Designing a minibinder against translation initiation factor IF-3

The target is translation initiation factor IF-3 from Enterobacterales: MRLTNLNGDSMGIVNLKDALTEAKACGVDLVEISPNADPPVCKIMNYGKFLYERSKTLKRQKKKQKVIHIKEIKFRPSTEEGDYKVKLRNLIRFLKEGNKVKITLRFRGREMAHQYIGRNLLLRIKQDLDTISIVEFFPTRIEGRQMVMMLSPKKI

The starting binder is: PPDIAFLQVGNRVLIAIGMRSEERVLRNYRRARRFAREHPELDTVIVMFPGPSEERLRRLFREFAEAQ

Structure prediction before any mutation:
């Protein structure tokens, strides 16, 4: 695994045993945030303190900023490709501007019997935006004749 | 206290592994990474913490739940 020590200095690639020994010596945690890399990327840090300090920083920044904007885009289960691409372009723009997006699928009439079309459309949108967004909520069923998905922008 | 514990808050998942023996930590770490690979839609963090106790686990879970 690629290891960053308590001071933030890179220790290069080390095995798990040596990483655990170093974390124990410092009396802190060995943390892997977003475990997708190979080799794994880990940090020696006090994770509880990190969470506390990050929460304070976010609260202070929210006091300096107005309300975070949520932009809504509505789809139909039978949304055609041209309309899909226009709406997808807008979703990309909203996310890159730092907004959360609310994607609302509205069902009517006989469309209520075909929930899988709506689910498949939401999965497509999730996949198309995977590199720039995080799914905050993915619906399990139709509620109130609609399905709603919430995405937030990825940081960095 | 358990060797491995999971806490999910929305799409965020904390996998906490107590630093008992190297062999146990390795086994649980492999399980944790497998979970993360099988659930790419979740925002997973893996934390291996020294001196495992029920109190430390509960504190870590509380701090994770209260963050965002």
């Amino acid at each position: 695994m690629r290891l960053t020590n308590l001071n933030g200095d890179s220790m290069g690639i080390v095995n798990l045993k040596d990483a655990l020994t170093e974390a124990k010596a410092c009396g802190v945690d060995l943390v892997e945030i977003s475990p997708n890399a190979d080799p794994p990327v880990c940090k020696i840090m006090n994770y509880g303190k990190f969470l506390y300090e990050r929460s304070k920083t976010l609260k202070r920044q929210k006091k300096k900023q107005k309300v975070i904007h949520i932009k809504e885009i509505k789809f139909r289960p039978s949304t055609e490709e041209g309309d899909y691409k226009v709406k997808l372009r807008n979703l990309i723009r909203f996310l890159k501007e730092g907004n959360k997006v609310k994607i609302t699928l509205r069902f009517r009439g006989r469309e209520m019997a075909h929930q899988y079309i709506g689910r498949n459309l939401l999965l497509r949108i999730k996949q198309d935006l995977d590199t720039i967004s995080i799914v905050e909520f993915f619906p399990t069923r139709i509620e109130g004749r609609q399905m709603v998905m919430m995405l937030s922008p990825k940081k960095i | 206290p358990p060797d491995i514990a999971f806490l999910q808050v929305g799409n965020r998942v904390l996998i906490a592994i107590g630093m008992r023996s190297e062999e146990r930590v390795l086994r649980n770490y492999r399980r944790a990474r497998r979970f993360a690979r099988e659930h790419p839609e979740l925002d997973t963090v893996i934390v291996m913490f020294p001196g495992p106790s029920e109190e430390r686990l509960r504190r870590l879970f509380r701090e994770f739940a209260e963050a965002q």

All structures and binding outcomes here are computed predictions, not laboratory measurements.

What happens if the binder takes V25T, M48Q and P50R together? V25, in its first helix, rests on target L20; M48, in its third strand, on target L20 and L30; and loop residue P50 on target V28. The mutations are predicted to destabilize the complex greatly, so the starting design remains the current lead. The binder shifts, R50 lies against target G27 and V28, and Q48 keeps the methionine's partners, but T25 only grazes target L20. Polar side chains may suit this leucine patch poorly.

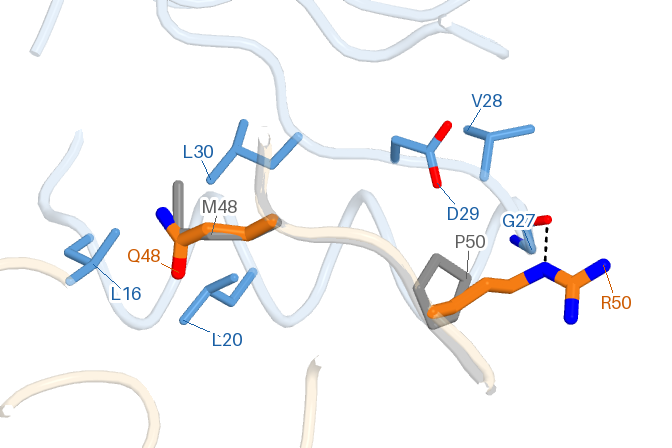
P50R and M48Q near target L20, V28 and L30, with the old binder laid onto the new pose, old side chains gray, new ones orange and target residues blue. These views use one predicted model apiece and draw its polar contacts as dashes; a bond that most other predictions lack is treated as absent in the text.

How do R33L and A36V fare in the first helix? Binder R33 forms a salt bridge with target E32, touches target P35 and P40, and hydrogen-bonds to the target's A37 backbone, while binder A36 meets target P35. Strong destabilization is predicted. V36 keeps its contact, but L33 hardly reaches target E32. Leucine offers neither charge nor side-chain hydrogen bonds, which probably contributes.

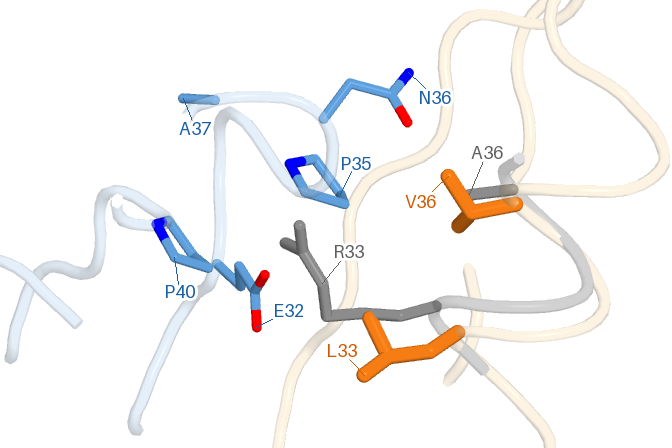
R33L and A36V beside target E32, P35, A37 and P40.

What about reversing that arginine's charge with R33E, alongside F64V, where the second helix leans on target L51? This pair is predicted to destabilize the complex severely. No reliable pose emerges, so repulsion from target E32 and poorer cover of target L51 are only conjectures.

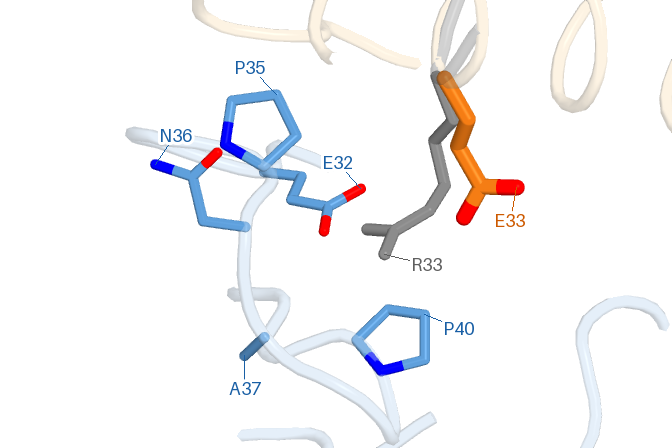
R33E laid onto the earlier pose, near target E32, P35 and P40.

What do Y29K and F49N do? Y29, in the first helix, touches target M1 and hydrogen-bonds to target E32, while F49, in the third strand, brushes target D29. The complex is predicted to be destabilized. Yet K29 meets target L16 and forms a salt bridge with target E32, and N49 hydrogen-bonds to target D29. Losses elsewhere, including the backbone bond from binder T44 to target S34, may outweigh these gains.

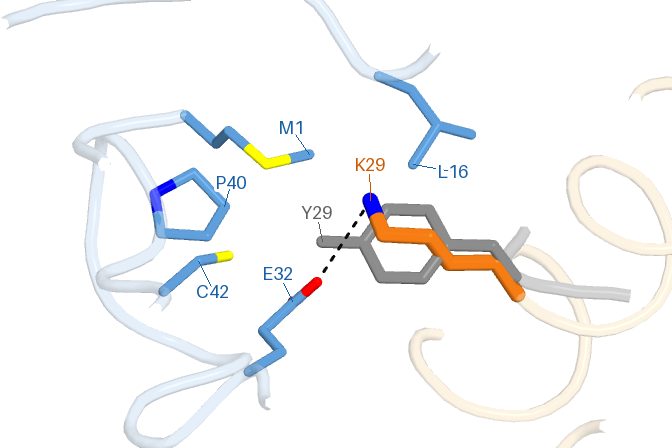
Y29K among target M1, L16 and E32.

Does E41D matter, in a binder loop with no lasting target contact? Predicted stability is essentially unchanged, and the mutation is not kept. The shorter acid carries the same charge and likewise finds no steady partner.

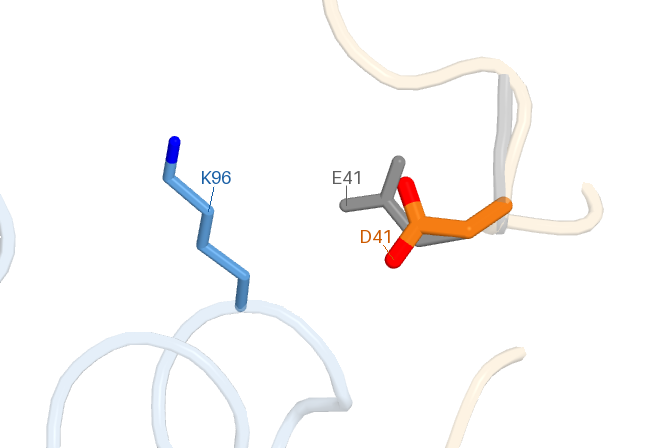
E41D and target K96, with the old binder laid onto the new pose.

What if that loop takes E41L, while M48R replaces the methionine lying on target L20 and L30? The prediction is a large destabilization. L41 stays free, and the binder shifts. R48 still touches target L20 and keeps its backbone bond to target L30, but no longer nestles against that residue. A charge among leucines is the likely cost.

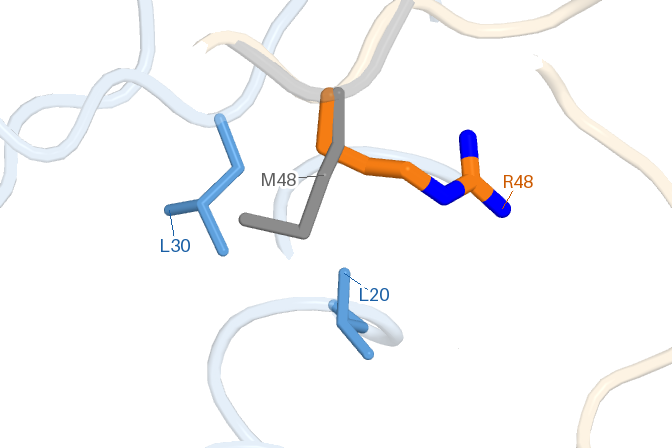
M48R beside target L20 and L30, with the old binder laid onto the new pose.

How does F49Y fare alone, where the binder's ring skims target D29? It is predicted to leave stability about where it was, and the current lead stands. The tyrosine also just skims that aspartate, so its hydroxyl apparently adds little.

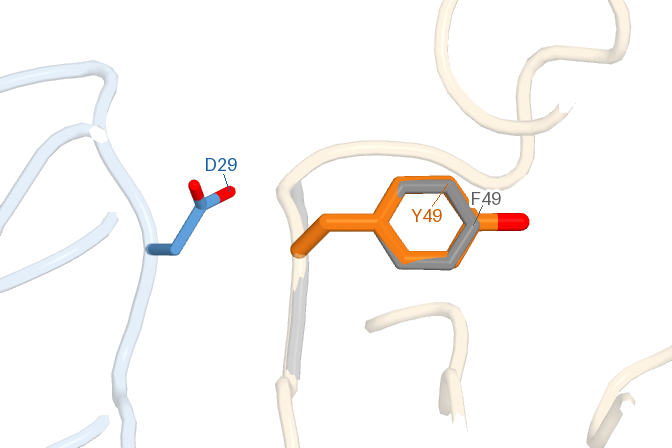
F49Y next to target D29.

What follows from N11R and R56F? Loop residue N11 has no regular partner, while R56, in the second helix, forms a salt bridge with target D29. Together they are predicted to destabilize the complex. Neither new residue holds a target contact, making the lost charge pair a plausible cause.

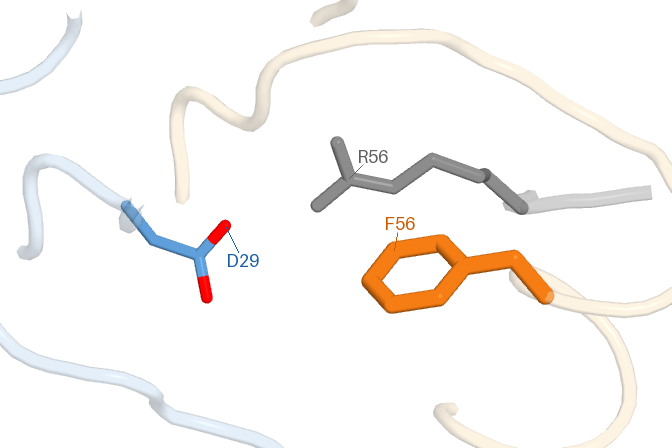
R56F and target D29.

What of R33F with V47A? The arginine pairs with target E32, and V47, in the third strand, sits against target D29, V31 and Y47. The variant is predicted to destabilize the complex sharply. F33 lies on target P35 and P40 but cannot form the salt bridge, and A47 makes only glancing contacts. Lost charge and lost bulk may both matter.

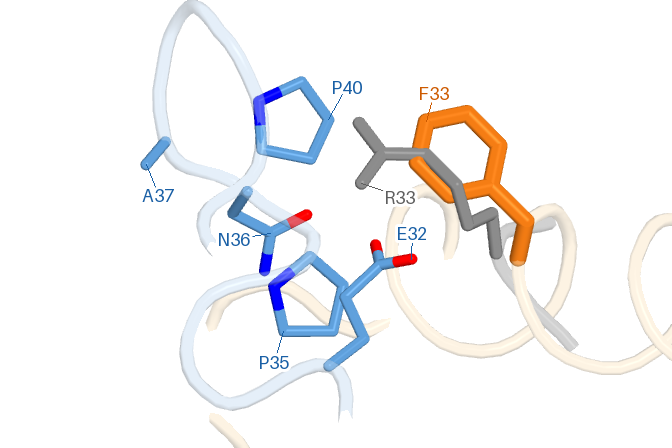
R33F near target E32, P35 and P40.

How do L14T, E22R and V45I combine? L14, in the second strand, grazes target Y47; E22, in the first helix, touches target K17; and V45, in the third strand, rests on target I33 and Y47. A large destabilization is predicted. T14 gains a hydrogen bond to target Y47, but R22 puts a positive charge beside target K17, and I45 only brushes the target strand. Repulsion and a looser fit are reasonable suspects.

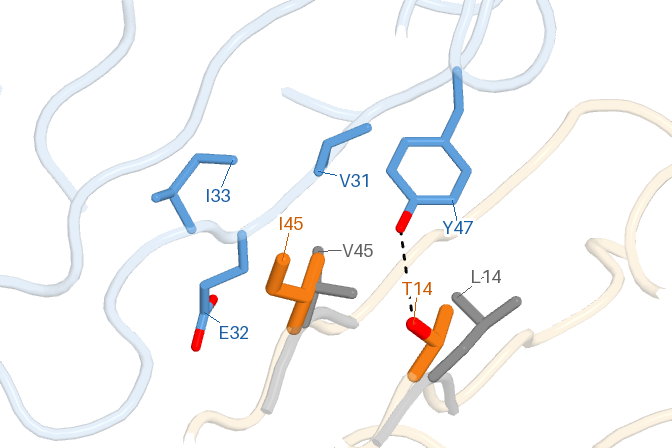
V45I and L14T near target V31, E32, I33 and Y47, with the old binder laid onto the new pose.

What comes of L26V and I46L? L26, in the first helix, contacts target L16, while I46, in the third strand, pairs backbones with target E32 and touches target P35. Predicted stability hardly moves, and neither is kept. These contacts all survive, suggesting that both positions tolerate similar nonpolar side chains.

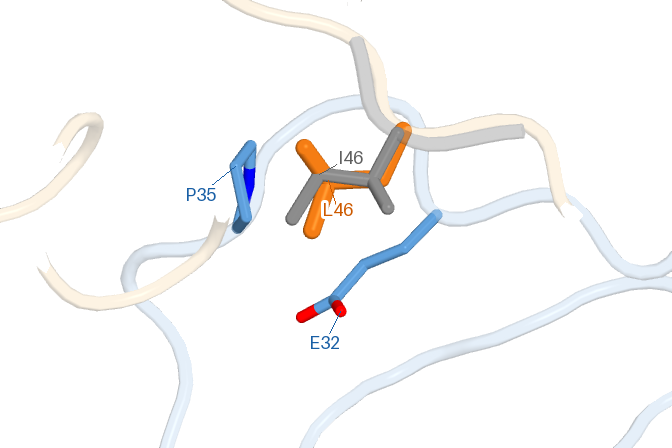
I46L beside target E32 and P35.

What if F49Y, at the edge of target D29, returns with E63L, where the second helix lies on target G48 and L51? The pair is predicted to stabilize the complex, and this variant becomes the current lead. Y49 remains peripheral, while L63 keeps the glutamate's contacts and adds target Y52. Since F49Y alone made little difference, E63L probably supplies the gain, with leucine suiting this nonpolar helix face better than an acid does.

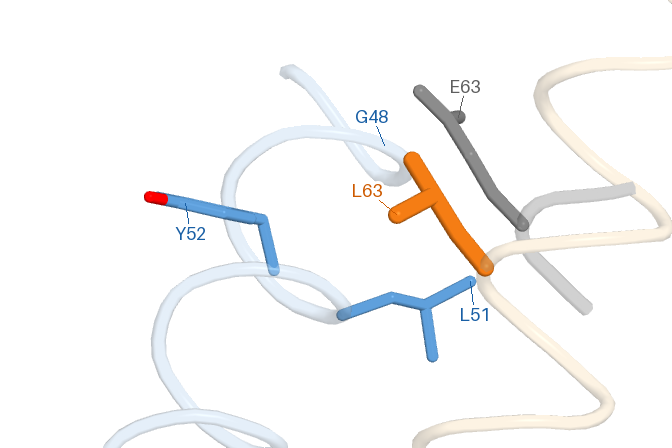
E63L against target G48, L51 and Y52.

How does Y29R fare, replacing the tyrosine that touches target M1 and hydrogen-bonds to target E32? It is predicted to stabilize the complex and joins the current lead. R29 lies on target L16 and forms a salt bridge with target E32, while binder A36 and R37 gain backbone hydrogen bonds to target N36. Lysine found the same partners in a variant that fared worse, so charge alone may not be the explanation. Arginine's reach and geometry may help, or F49N may have burdened that earlier variant.

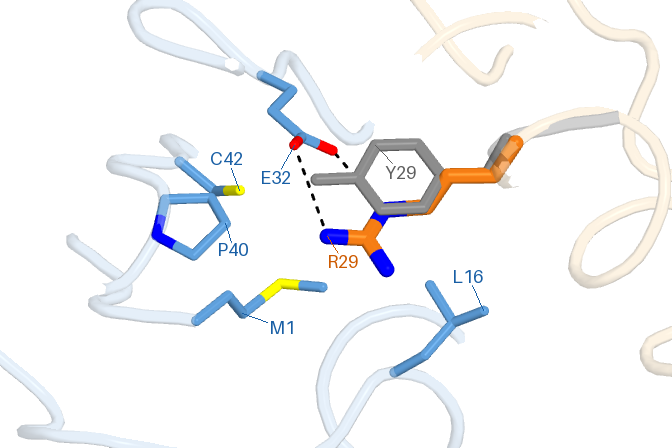
Y29R among target M1, L16 and E32.

What about R12K, at a second-strand position with no steady partner, and M48F, over the target's L20 and L30 patch? No appreciable change in stability is predicted, so the current lead stays. F48 contacts both leucines and keeps the backbone bond, while K12 comes near the like charge of target R54. The patch seems to accept another large nonpolar residue, although opposing effects could be cancelling.

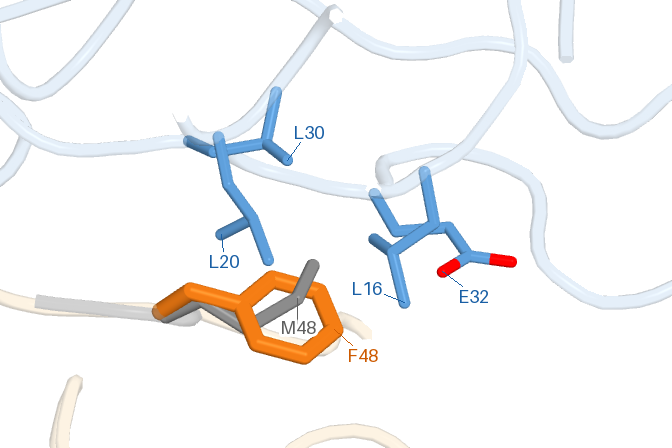
M48F near target L16, L20, L30 and E32.

And if that unpartnered position takes R12K alongside E22D and L26E, where the first helix touches target K17 and L16? Stabilization is predicted, and all three enter the current lead. D22 forms a salt bridge with target K24, E26 still rests on target L16, and K12 has no lasting contact. Binder A67 also picks up target R54. The new charge pair is a plausible reason, though no variant isolates it.

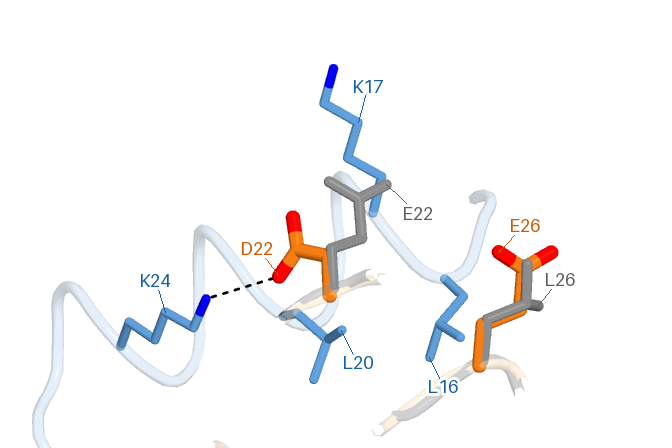
E22D and L26E beside target L16, K17, L20 and K24.

What do D22S, R33W and P40S bring? Binder D22 and R33 form salt bridges with target K24 and E32 respectively, and the binder's loop residue P40 grazes target N36. The mutations are predicted to destabilize the complex and are dropped. W33 hydrogen-bonds to target E32 and lies against it and target P40, while both serines make only faint contacts. Losing the salt bridges probably costs more than the ring returns.

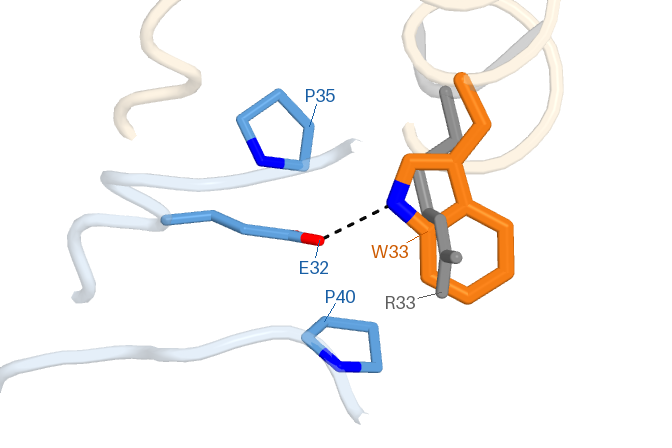
R33W near target E32, P35 and P40.

The best design overall carries R12K, E22D, L26E, Y29R, F49Y and E63L, and is predicted, with a confidently modelled interface, to form a far more stable complex than the starting binder: PPDIAFLQVGNKVLIAIGMRSDERVERNRRRARRFAREHPELDTVIVMYPGPSEERLRRLFRLFAEAQ

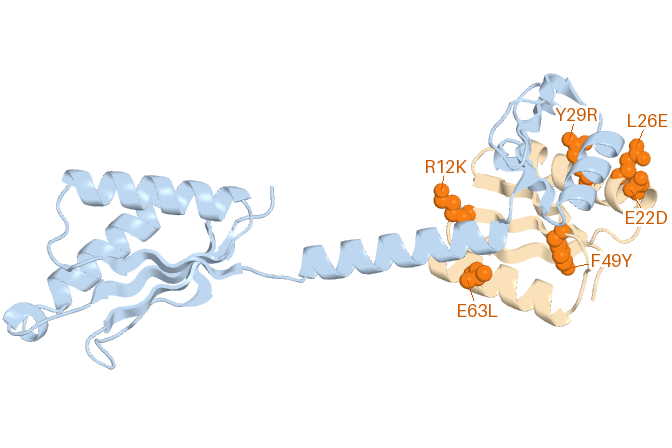
The whole final complex, with the target pale blue, the binder pale orange and side chains that differ from the start as orange spheres.

What, then, does this target want? The predictions favor a binder strand whose positions 46 and 48 pair backbones with target E32 and L30, and whose side chains are nonpolar: valine at 45 and 47, isoleucine or leucine at 46, and methionine or phenylalanine at 48. They also favor nonpolar cover on either side, with binder M19 and V25 on target L20, and binder L63 and F64 on the target helix around L51.

Along the first helix, the predictions favor complementary charge: arginines at binder 29 and 33 for target E32, and probably aspartate at 22 for target K24. They disfavor replacing binder R33, putting glutamine or arginine at 48, shrinking V47, removing the charge at 56, or placing a positive residue beside target K17. Each of these warnings comes from mutations made in combination, so the blame on any one position remains an inference.